# Designing a minibinder for a carboxymuconolactone decarboxylase-like protein

The target is a carboxymuconolactone decarboxylase-like domain-containing protein from leotiomyceta.

Target sequence: MPSTNPKYDDLHNHLFEEGLAMRRSVVGDSYVATALENGSTDFSRAGQELVTEWCWGYAWTRPGLDRKQRSLINIGMLMALNRAPELAVHIRGARNNGLSELEIREAIIHATTYCGVPAGVDAMKAERVLDDMAAKGEMERELGGRSERAGPERKGYGGKVV

Starting binder: GYLFDDDDEDGRRFRLILEFEEKDRDDAEELFETVSQFARSRIEGNEVILENLPVEALAFFLKDFEQNGGYPSYQAIKSVTVEKLN

In silico complex, binder last:
Amino acid sequence: MPSTNPKYDDLHNHLFEEGLAMRRSVVGDSYVATALENGSTDFSRAGQELVTEWCWGYAWTRPGLDRKQRSLINIGMLMALNRAPELAVHIRGARNNGLSELEIREAIIHATTYCGVPAGVDAMKAERVLDDMAAKGEMERELGGRSERAGPERKGYGGKVV
Amino acid sequence: GYLFDDDDEDGRRFRLILEFEEKDRDDAEELFETVSQFARSRIEGNEVILENLPVEALAFFLKDFEQNGGYPSYQAIKSVTVEKLN
Repeated sequence: MPSTNPKYDDLHNHLFEEGLAMRRSVVGDSYVATALENGSTDFSRAGQELVTEWCWGYAWTRPGLDRKQRSLINIGMLMALNRAPELAVHIRGARNNGLSELEIREAIIHATTYCGVPAGVDAMKAERVLDDMAAKGEMERELGGRSERAGPERKGYGGKVV
Repeated sequence: GYLFDDDDEDGRRFRLILEFEEKDRDDAEELFETVSQFARSRIEGNEVILENLPVEALAFFLKDFEQNGGYPSYQAIKSVTVEKLN
């Protein structure tokens, strides 16, 4: 929690520095720079400090779960909360944390059975994030990309009106 | 053992130095007794020193210090300095 007591400034600054490093490594420098700039007002600054120190500095740095496992939790929660913008951020984070495209797809499929089809269909837009990362040279597509076409997996997938 | 007694050699490690004024030595000893339940620590002169802390310990002790700032031993803390160990 941000504090106005100056005797704790050094502790706050180190925790912020560590949280910022973790935050950048997961969600990327560009996203973090934008978030901090947008949160630079007197009204909003404490919120960015809170998030960076306590979510990223404390929660993400704890032993017991690794960064991949934490990303899987976030994907499930953000699908259930219907937070598509934040889901997109954490799909990128999942790749940065080393989750494969297959693991991300399987997480979305699993969570869909609990969150419902609309949340799952919307979450499959995660492919757009993977395409964007590949276009920027941040990864290579592991599963067939949008430019690759494979035949239907199930008989009748193409559908026909009778 | 201690809450923060993990010897993970690859993690970043910190030392917290809690400085007290000479007149507050009894408060420093009381705080040392308290924090030594959570982390490897020592008292040296007018300083209580918490050793080999992981990153999440910084948050834990910040919360502890702010939440308990009404107790004399915590109130007597003059300053808190963080040292990176690696």

Every structure and binding effect described here is computed rather than measured.

## The binder's helix 2 and strand 4

Is Phe60→Leu an upgrade over the starting binder?

Prediction: Yes, it's an upgrade. Phe60, in the binder's helix 2, makes no steady contact with the target, whereas leucine packs against target Tyr58. The smaller, branched side chain probably fits more easily beside that ring. This variant becomes the incumbent, the best design so far, on which the next mutation is made.

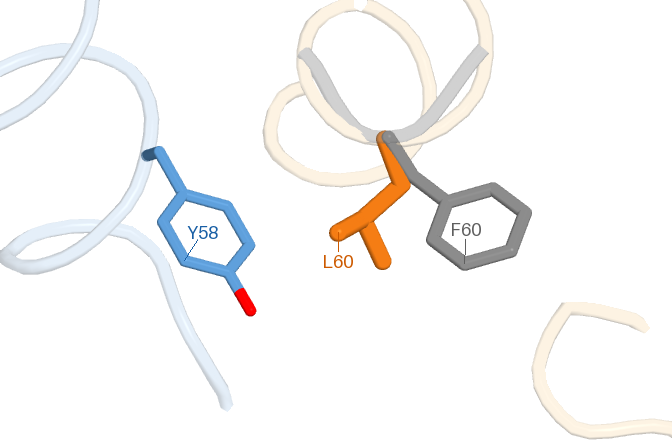
Phe60→Leu beside target Tyr58, with the old side chain in gray, the new one in orange and the target in blue. Throughout, dashed lines are the polar contacts of just the one model drawn; the text goes by what most predictions agree on, which may be fewer bonds.

If Val82→Ala went into the binder, would the complex be more or less stable?

Prediction: Less stable. Val82, in strand 4, lies against target Asp10, Leu11 and His14. Alanine keeps the backbone hydrogen bond to Asp10 but packs only on His14. Binder Phe14 picks up a contact with His14 too, apparently too little to replace the surface that valine's methyl groups covered. Valine stays.

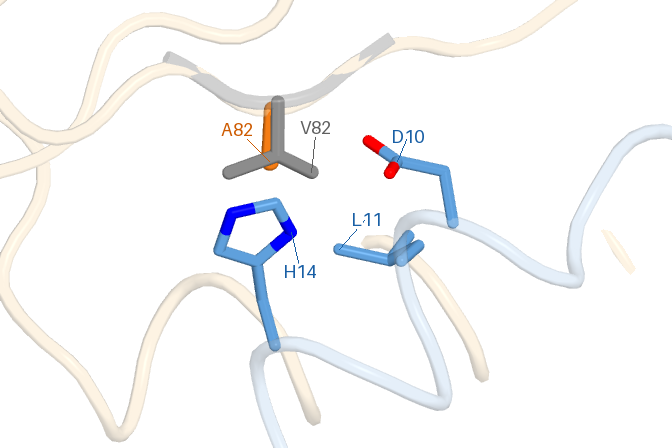
Val82→Ala with target Asp10, Leu11 and His14.

## Binder positions 56 and 81

Is the Glu56→Tyr variant a stronger binder than the incumbent?

Prediction: Yes, stronger. Glu56, in helix 2, rests on target Tyr58 and Arg62. Tyrosine keeps both contacts, extends to Thr61 and Pro63, and adds a hydrogen bond to Thr61 involving the backbone. A broad ring seems to suit this spot, where a target helix runs into a loop. This variant is the new incumbent, carrying Phe60→Leu/Glu56→Tyr.

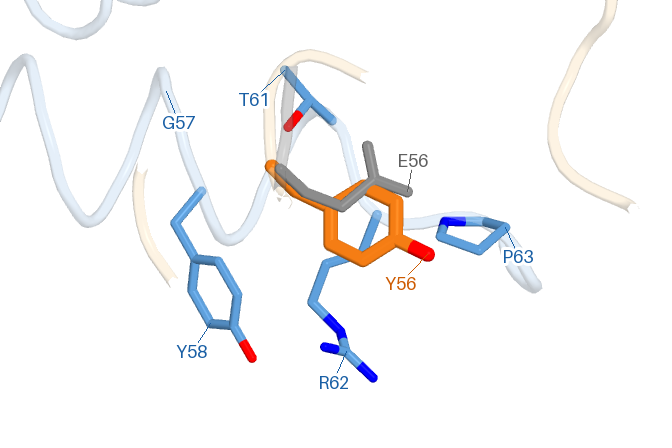
Glu56→Tyr with target Gly57, Tyr58, Thr61, Arg62 and Pro63.

Does Tyr56→Leu upgrade the incumbent's binding?

Prediction: No, it's a downgrade. Leucine reaches only target Tyr58 and Arg62, losing Pro63 and both the packing and the hydrogen bond at Thr61. Binder Leu62 gains a contact with target Trp54, but this does not compensate. Hydrophobicity alone appears insufficient at position 56, and tyrosine remains.

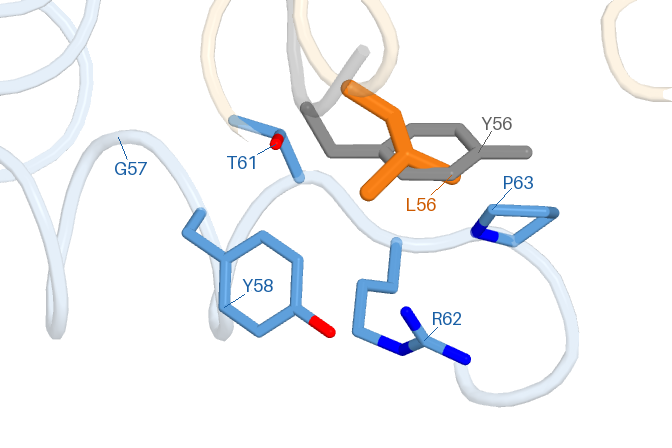
Tyr56→Leu with target Gly57, Tyr58, Thr61, Arg62 and Pro63.

With Thr81→Arg in the binder, is the complex more or less stable?

Prediction: About equally stable. Thr81, in strand 4, only grazes target Asp10, and so does arginine. The opposite charges could pair in principle, but no salt bridge appears in the model. The incumbent keeps threonine.

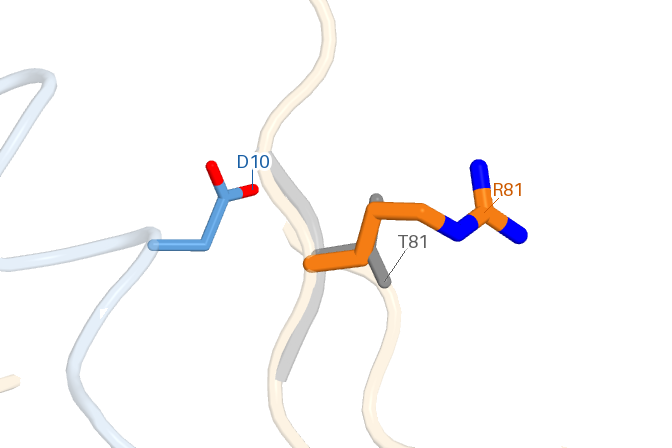
Thr81→Arg near target Asp10.

Does the Tyr56→Trp variant bind more strongly than the incumbent?

Prediction: No, the two are equivalent. Tryptophan covers the same target residues, Tyr58, Thr61, Arg62 and Pro63, and preserves the hydrogen bond to Thr61. This suggests that a large aromatic side chain matters more than tyrosine's hydroxyl. Tyr56 is retained.

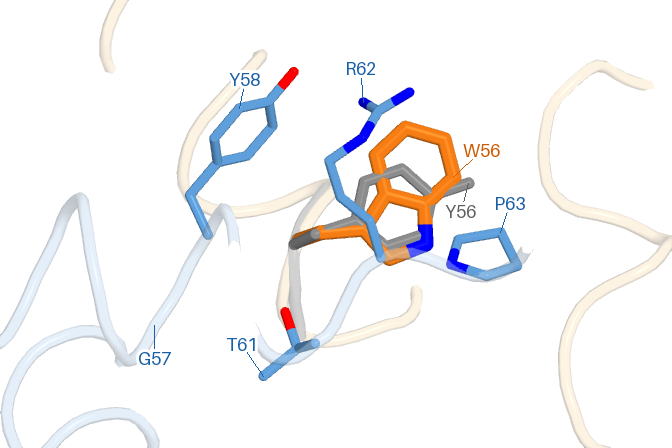
Tyr56→Trp with target Gly57, Tyr58, Thr61, Arg62 and Pro63.

## The binder's Arg12 loop, helix 2 and strand 1

Is Arg12→Met an upgrade for binding?

Prediction: No, it's a sideways move. From a binder loop, Arg12 packs against target Glu18 and forms a salt bridge with it. Methionine keeps only the packing. Meanwhile binder Lys84 leaves target His14 and Glu17 to pair with Glu18, which may cushion the loss. The mutation is not carried forward.

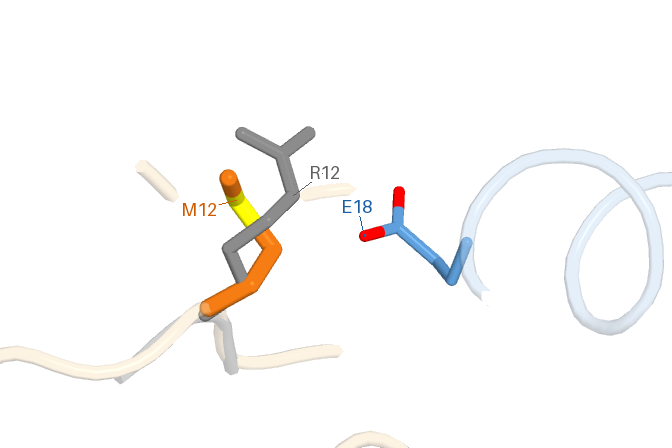
Arg12→Met beside target Glu18.

Would Phe61→His make the complex more or less stable?

Prediction: Stability is about the same. Although position 61 belongs to the binder's helix 2, neither ring there touches the target consistently. The added polarity presumably has little to act on at the interface. Phenylalanine stays.

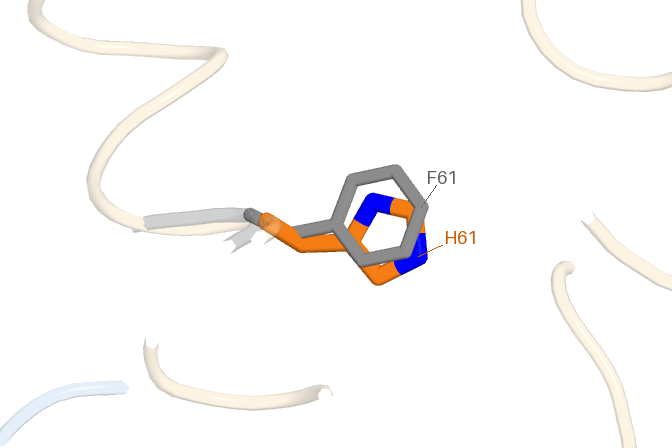
Phe61→His, with no target residue close enough to be drawn.

Is the Lys63→Met variant a stronger binder than the incumbent?

Prediction: No, equivalent. Lys63, in helix 2, lies against target Trp54, and methionine does likewise. The contact probably relies on lysine's hydrocarbon stretch, which methionine can mimic, more than on its charge. The incumbent is unchanged.

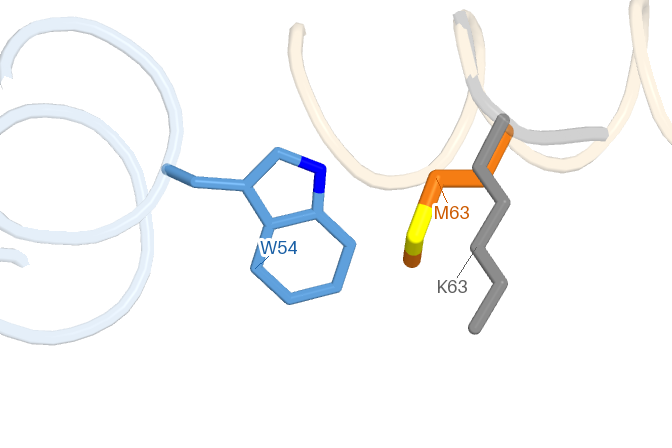
Lys63→Met against target Trp54.

Would Leu16→Gln be an upgrade over the incumbent?

Prediction: No, it's a large downgrade. Leu16, in the binder's strand 1, packs against target Leu11. With glutamine, the binder cannot be placed reliably on the target, so the new contacts are unknown. A polar amide may be costly in this hydrophobic spot, or may unsettle the binder's own fold. Leucine is kept.

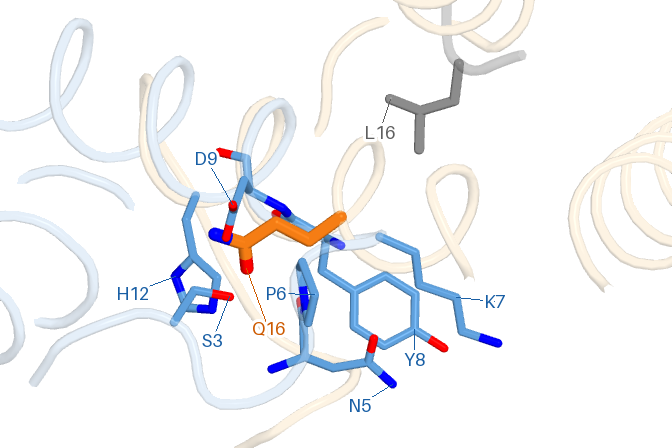
Leu16→Gln laid onto the incumbent's pose, with target Ser3, Asn5, Pro6, Lys7, Tyr8, Asp9 and His12.

If the binder carried Phe61→Tyr, would the complex be more or less stable?

Prediction: About equally stable. Like phenylalanine and histidine, tyrosine finds no lasting partner on the target from this position, so its hydroxyl seems to add nothing to the interface. Phe61 remains.

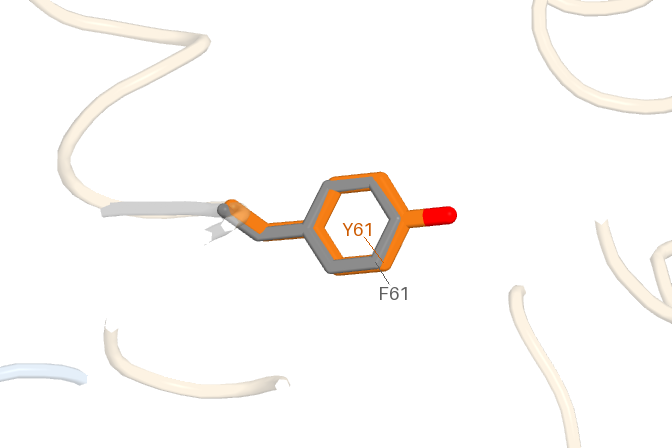
Phe61→Tyr, with no target residue near enough to show.

Does Tyr56→Gln give a stronger binder than the incumbent?

Prediction: No, weaker. Glutamine falls back to target Tyr58 and Arg62, giving up Thr61, its hydrogen bond and Pro63. Glutamate, leucine and glutamine differ in charge and polarity yet share this reduced footprint, which points to the missing ring as the cause. Tyrosine holds its place.

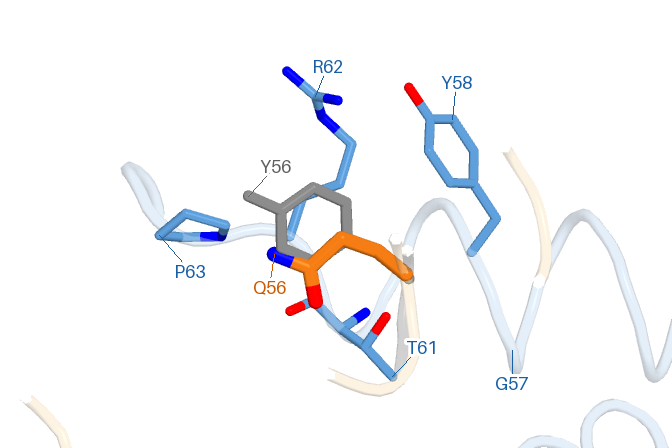
Tyr56→Gln with target Gly57, Tyr58, Thr61, Arg62 and Pro63.

## Along the binder's strand 4 and helix 2

Is Val80→Ala an upgrade for binding?

Prediction: No, it's a sideways move. Val80, in strand 4, makes a backbone-to-backbone hydrogen bond with target Lys7 and packs on Tyr8 and Leu11. Alanine keeps the bond and Tyr8, but both it and binder Phe65 lose touch with Leu11. The backbone bond may be what counts most here, though the contacts do not fully explain why this trimming is tolerated when Val82→Ala is not. Valine stays.

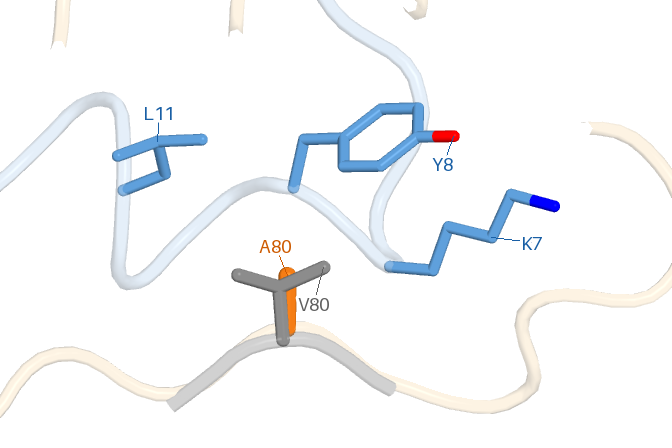
Val80→Ala with target Lys7, Tyr8 and Leu11.

Would the complex be more or less stable with Lys84→Asp?

Prediction: Neither, it is about as stable. Lys84, in strand 4, packs on target His14 and forms a salt bridge with Glu17. Aspartate loses both and puts a negative charge near target Glu18. That looks unfavorable, and the contacts do not account for the even result; water may screen these charges. Lysine is retained.

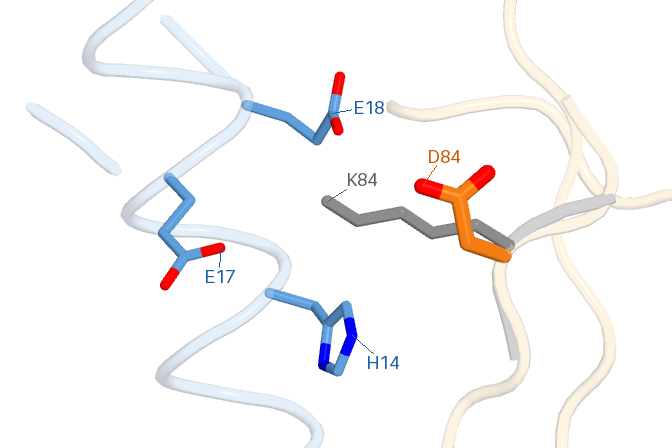
Lys84→Asp with target His14, Glu17 and Glu18.

Is the Phe65→Ile variant a stronger binder than the incumbent?

Prediction: No, equivalent. Phe65, in helix 2, touches target Tyr8 and Leu11, while isoleucine touches only Tyr8. Its neighbors adjust: binder Leu62 trades Tyr8 for Trp54, Glu66 stops packing on Tyr8, and Val80 leaves Leu11. The patch seems able to absorb some repacking, although the thinner contacts do not explain the tie. The incumbent stands.

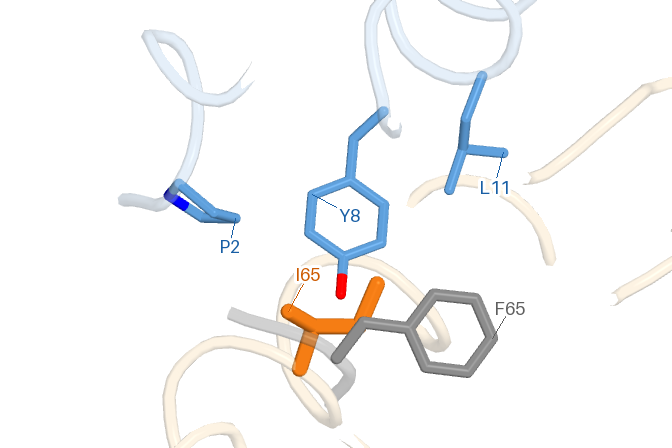
Phe65→Ile with target Pro2, Tyr8 and Leu11.

Does Lys63→Trp upgrade the incumbent's binding?

Prediction: No, this is a sideways step. Tryptophan packs on target Trp54, just as lysine and methionine do, and its bulk brings no further partner. Position 63 appears content with quite different large side chains. Lysine stays.

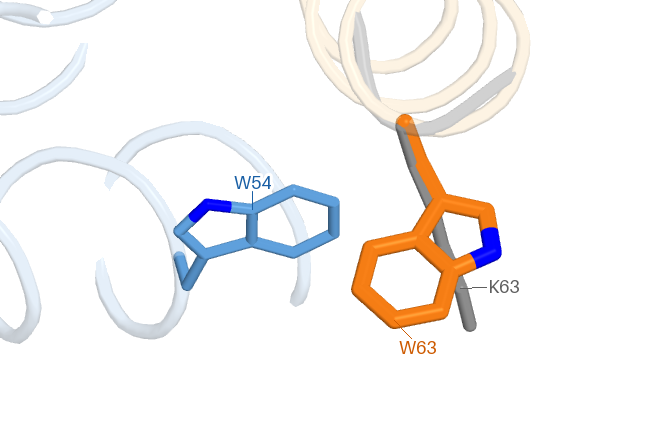
Lys63→Trp against target Trp54.

If Lys78→Ala went into the binder, would the complex be more or less stable?

Prediction: About equally stable. Lysine and alanine at this strand 4 position both merely brush target Lys7. Removing a positive charge might ease repulsion, but the residues probably interact too little for it to matter. The mutation is not adopted.

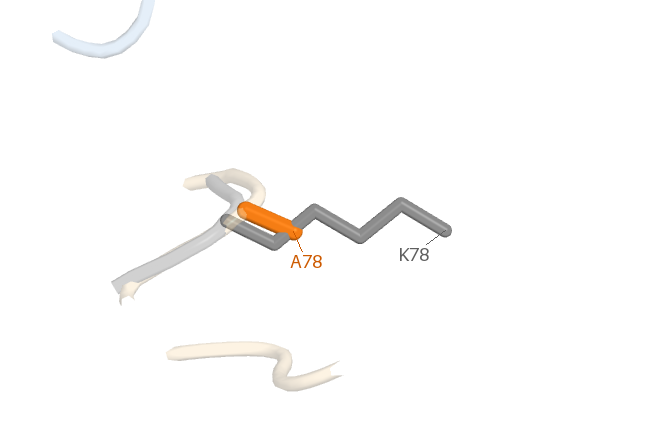
Lys78→Ala, with no target residue close enough to be drawn.

Does the Leu60→Val variant bind more strongly than the incumbent?

Prediction: No, about the same. Valine preserves the packing on target Tyr58 that leucine makes and the original phenylalanine lacks. Either branched aliphatic side chain seems to fit, and leucine remains.

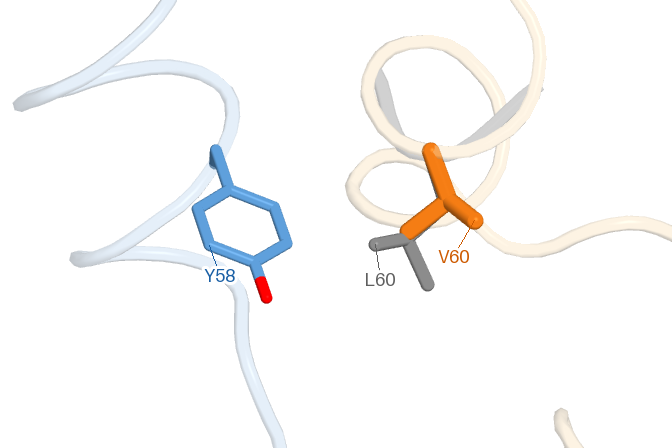
Leu60→Val beside target Tyr58.

## The whole interface

The best design overall is Glu56→Tyr/Phe60→Leu. It is predicted to bind far better than the starting binder, and its interface is modelled with confidence.

Final binder: GYLFDDDDEDGRRFRLILEFEEKDRDDAEELFETVSQFARSRIEGNEVILENLPVYALALFLKDFEQNGGYPSYQAIKSVTVEKLN

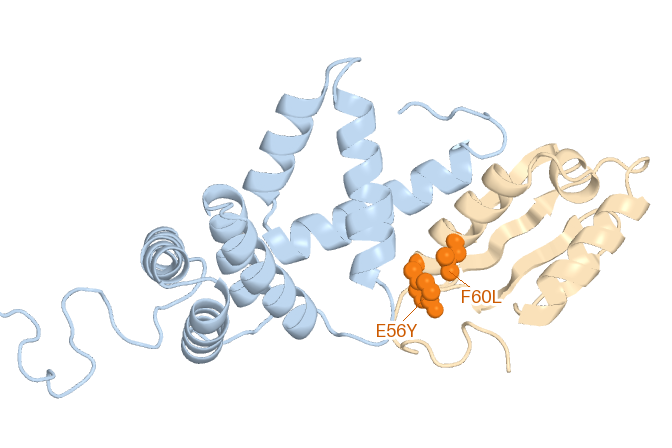
The final complex, with the target in pale blue, the binder in pale orange and the side chains changed from the start as orange spheres.

## What this target wants from a binder

Around target Tyr58, Thr61, Arg62 and Pro63, the predictions favor a large aromatic side chain, tyrosine or tryptophan, at binder position 56. Glutamate, leucine and glutamine all fare worse. At position 60, they favor leucine or valine over phenylalanine against Tyr58.

Around target Leu11, they favor keeping binder Leu16 and Val82. Avoid glutamine at 16, the largest predicted loss, and alanine at 82. Binder Val55, Leu58, Ala59, Leu62 and Glu66 also carry the modelled interface, as do backbone hydrogen bonds to target Lys7 and Asp10, but those five side chains are untested.

Binder positions 12, 61, 63, 65, 78, 80, 81 and 84 tolerate the single mutations tried, without a predicted gain. Overall, the predictions favor well-fitted aromatic and aliphatic packing and respond little to adding or removing charges at these tolerant positions.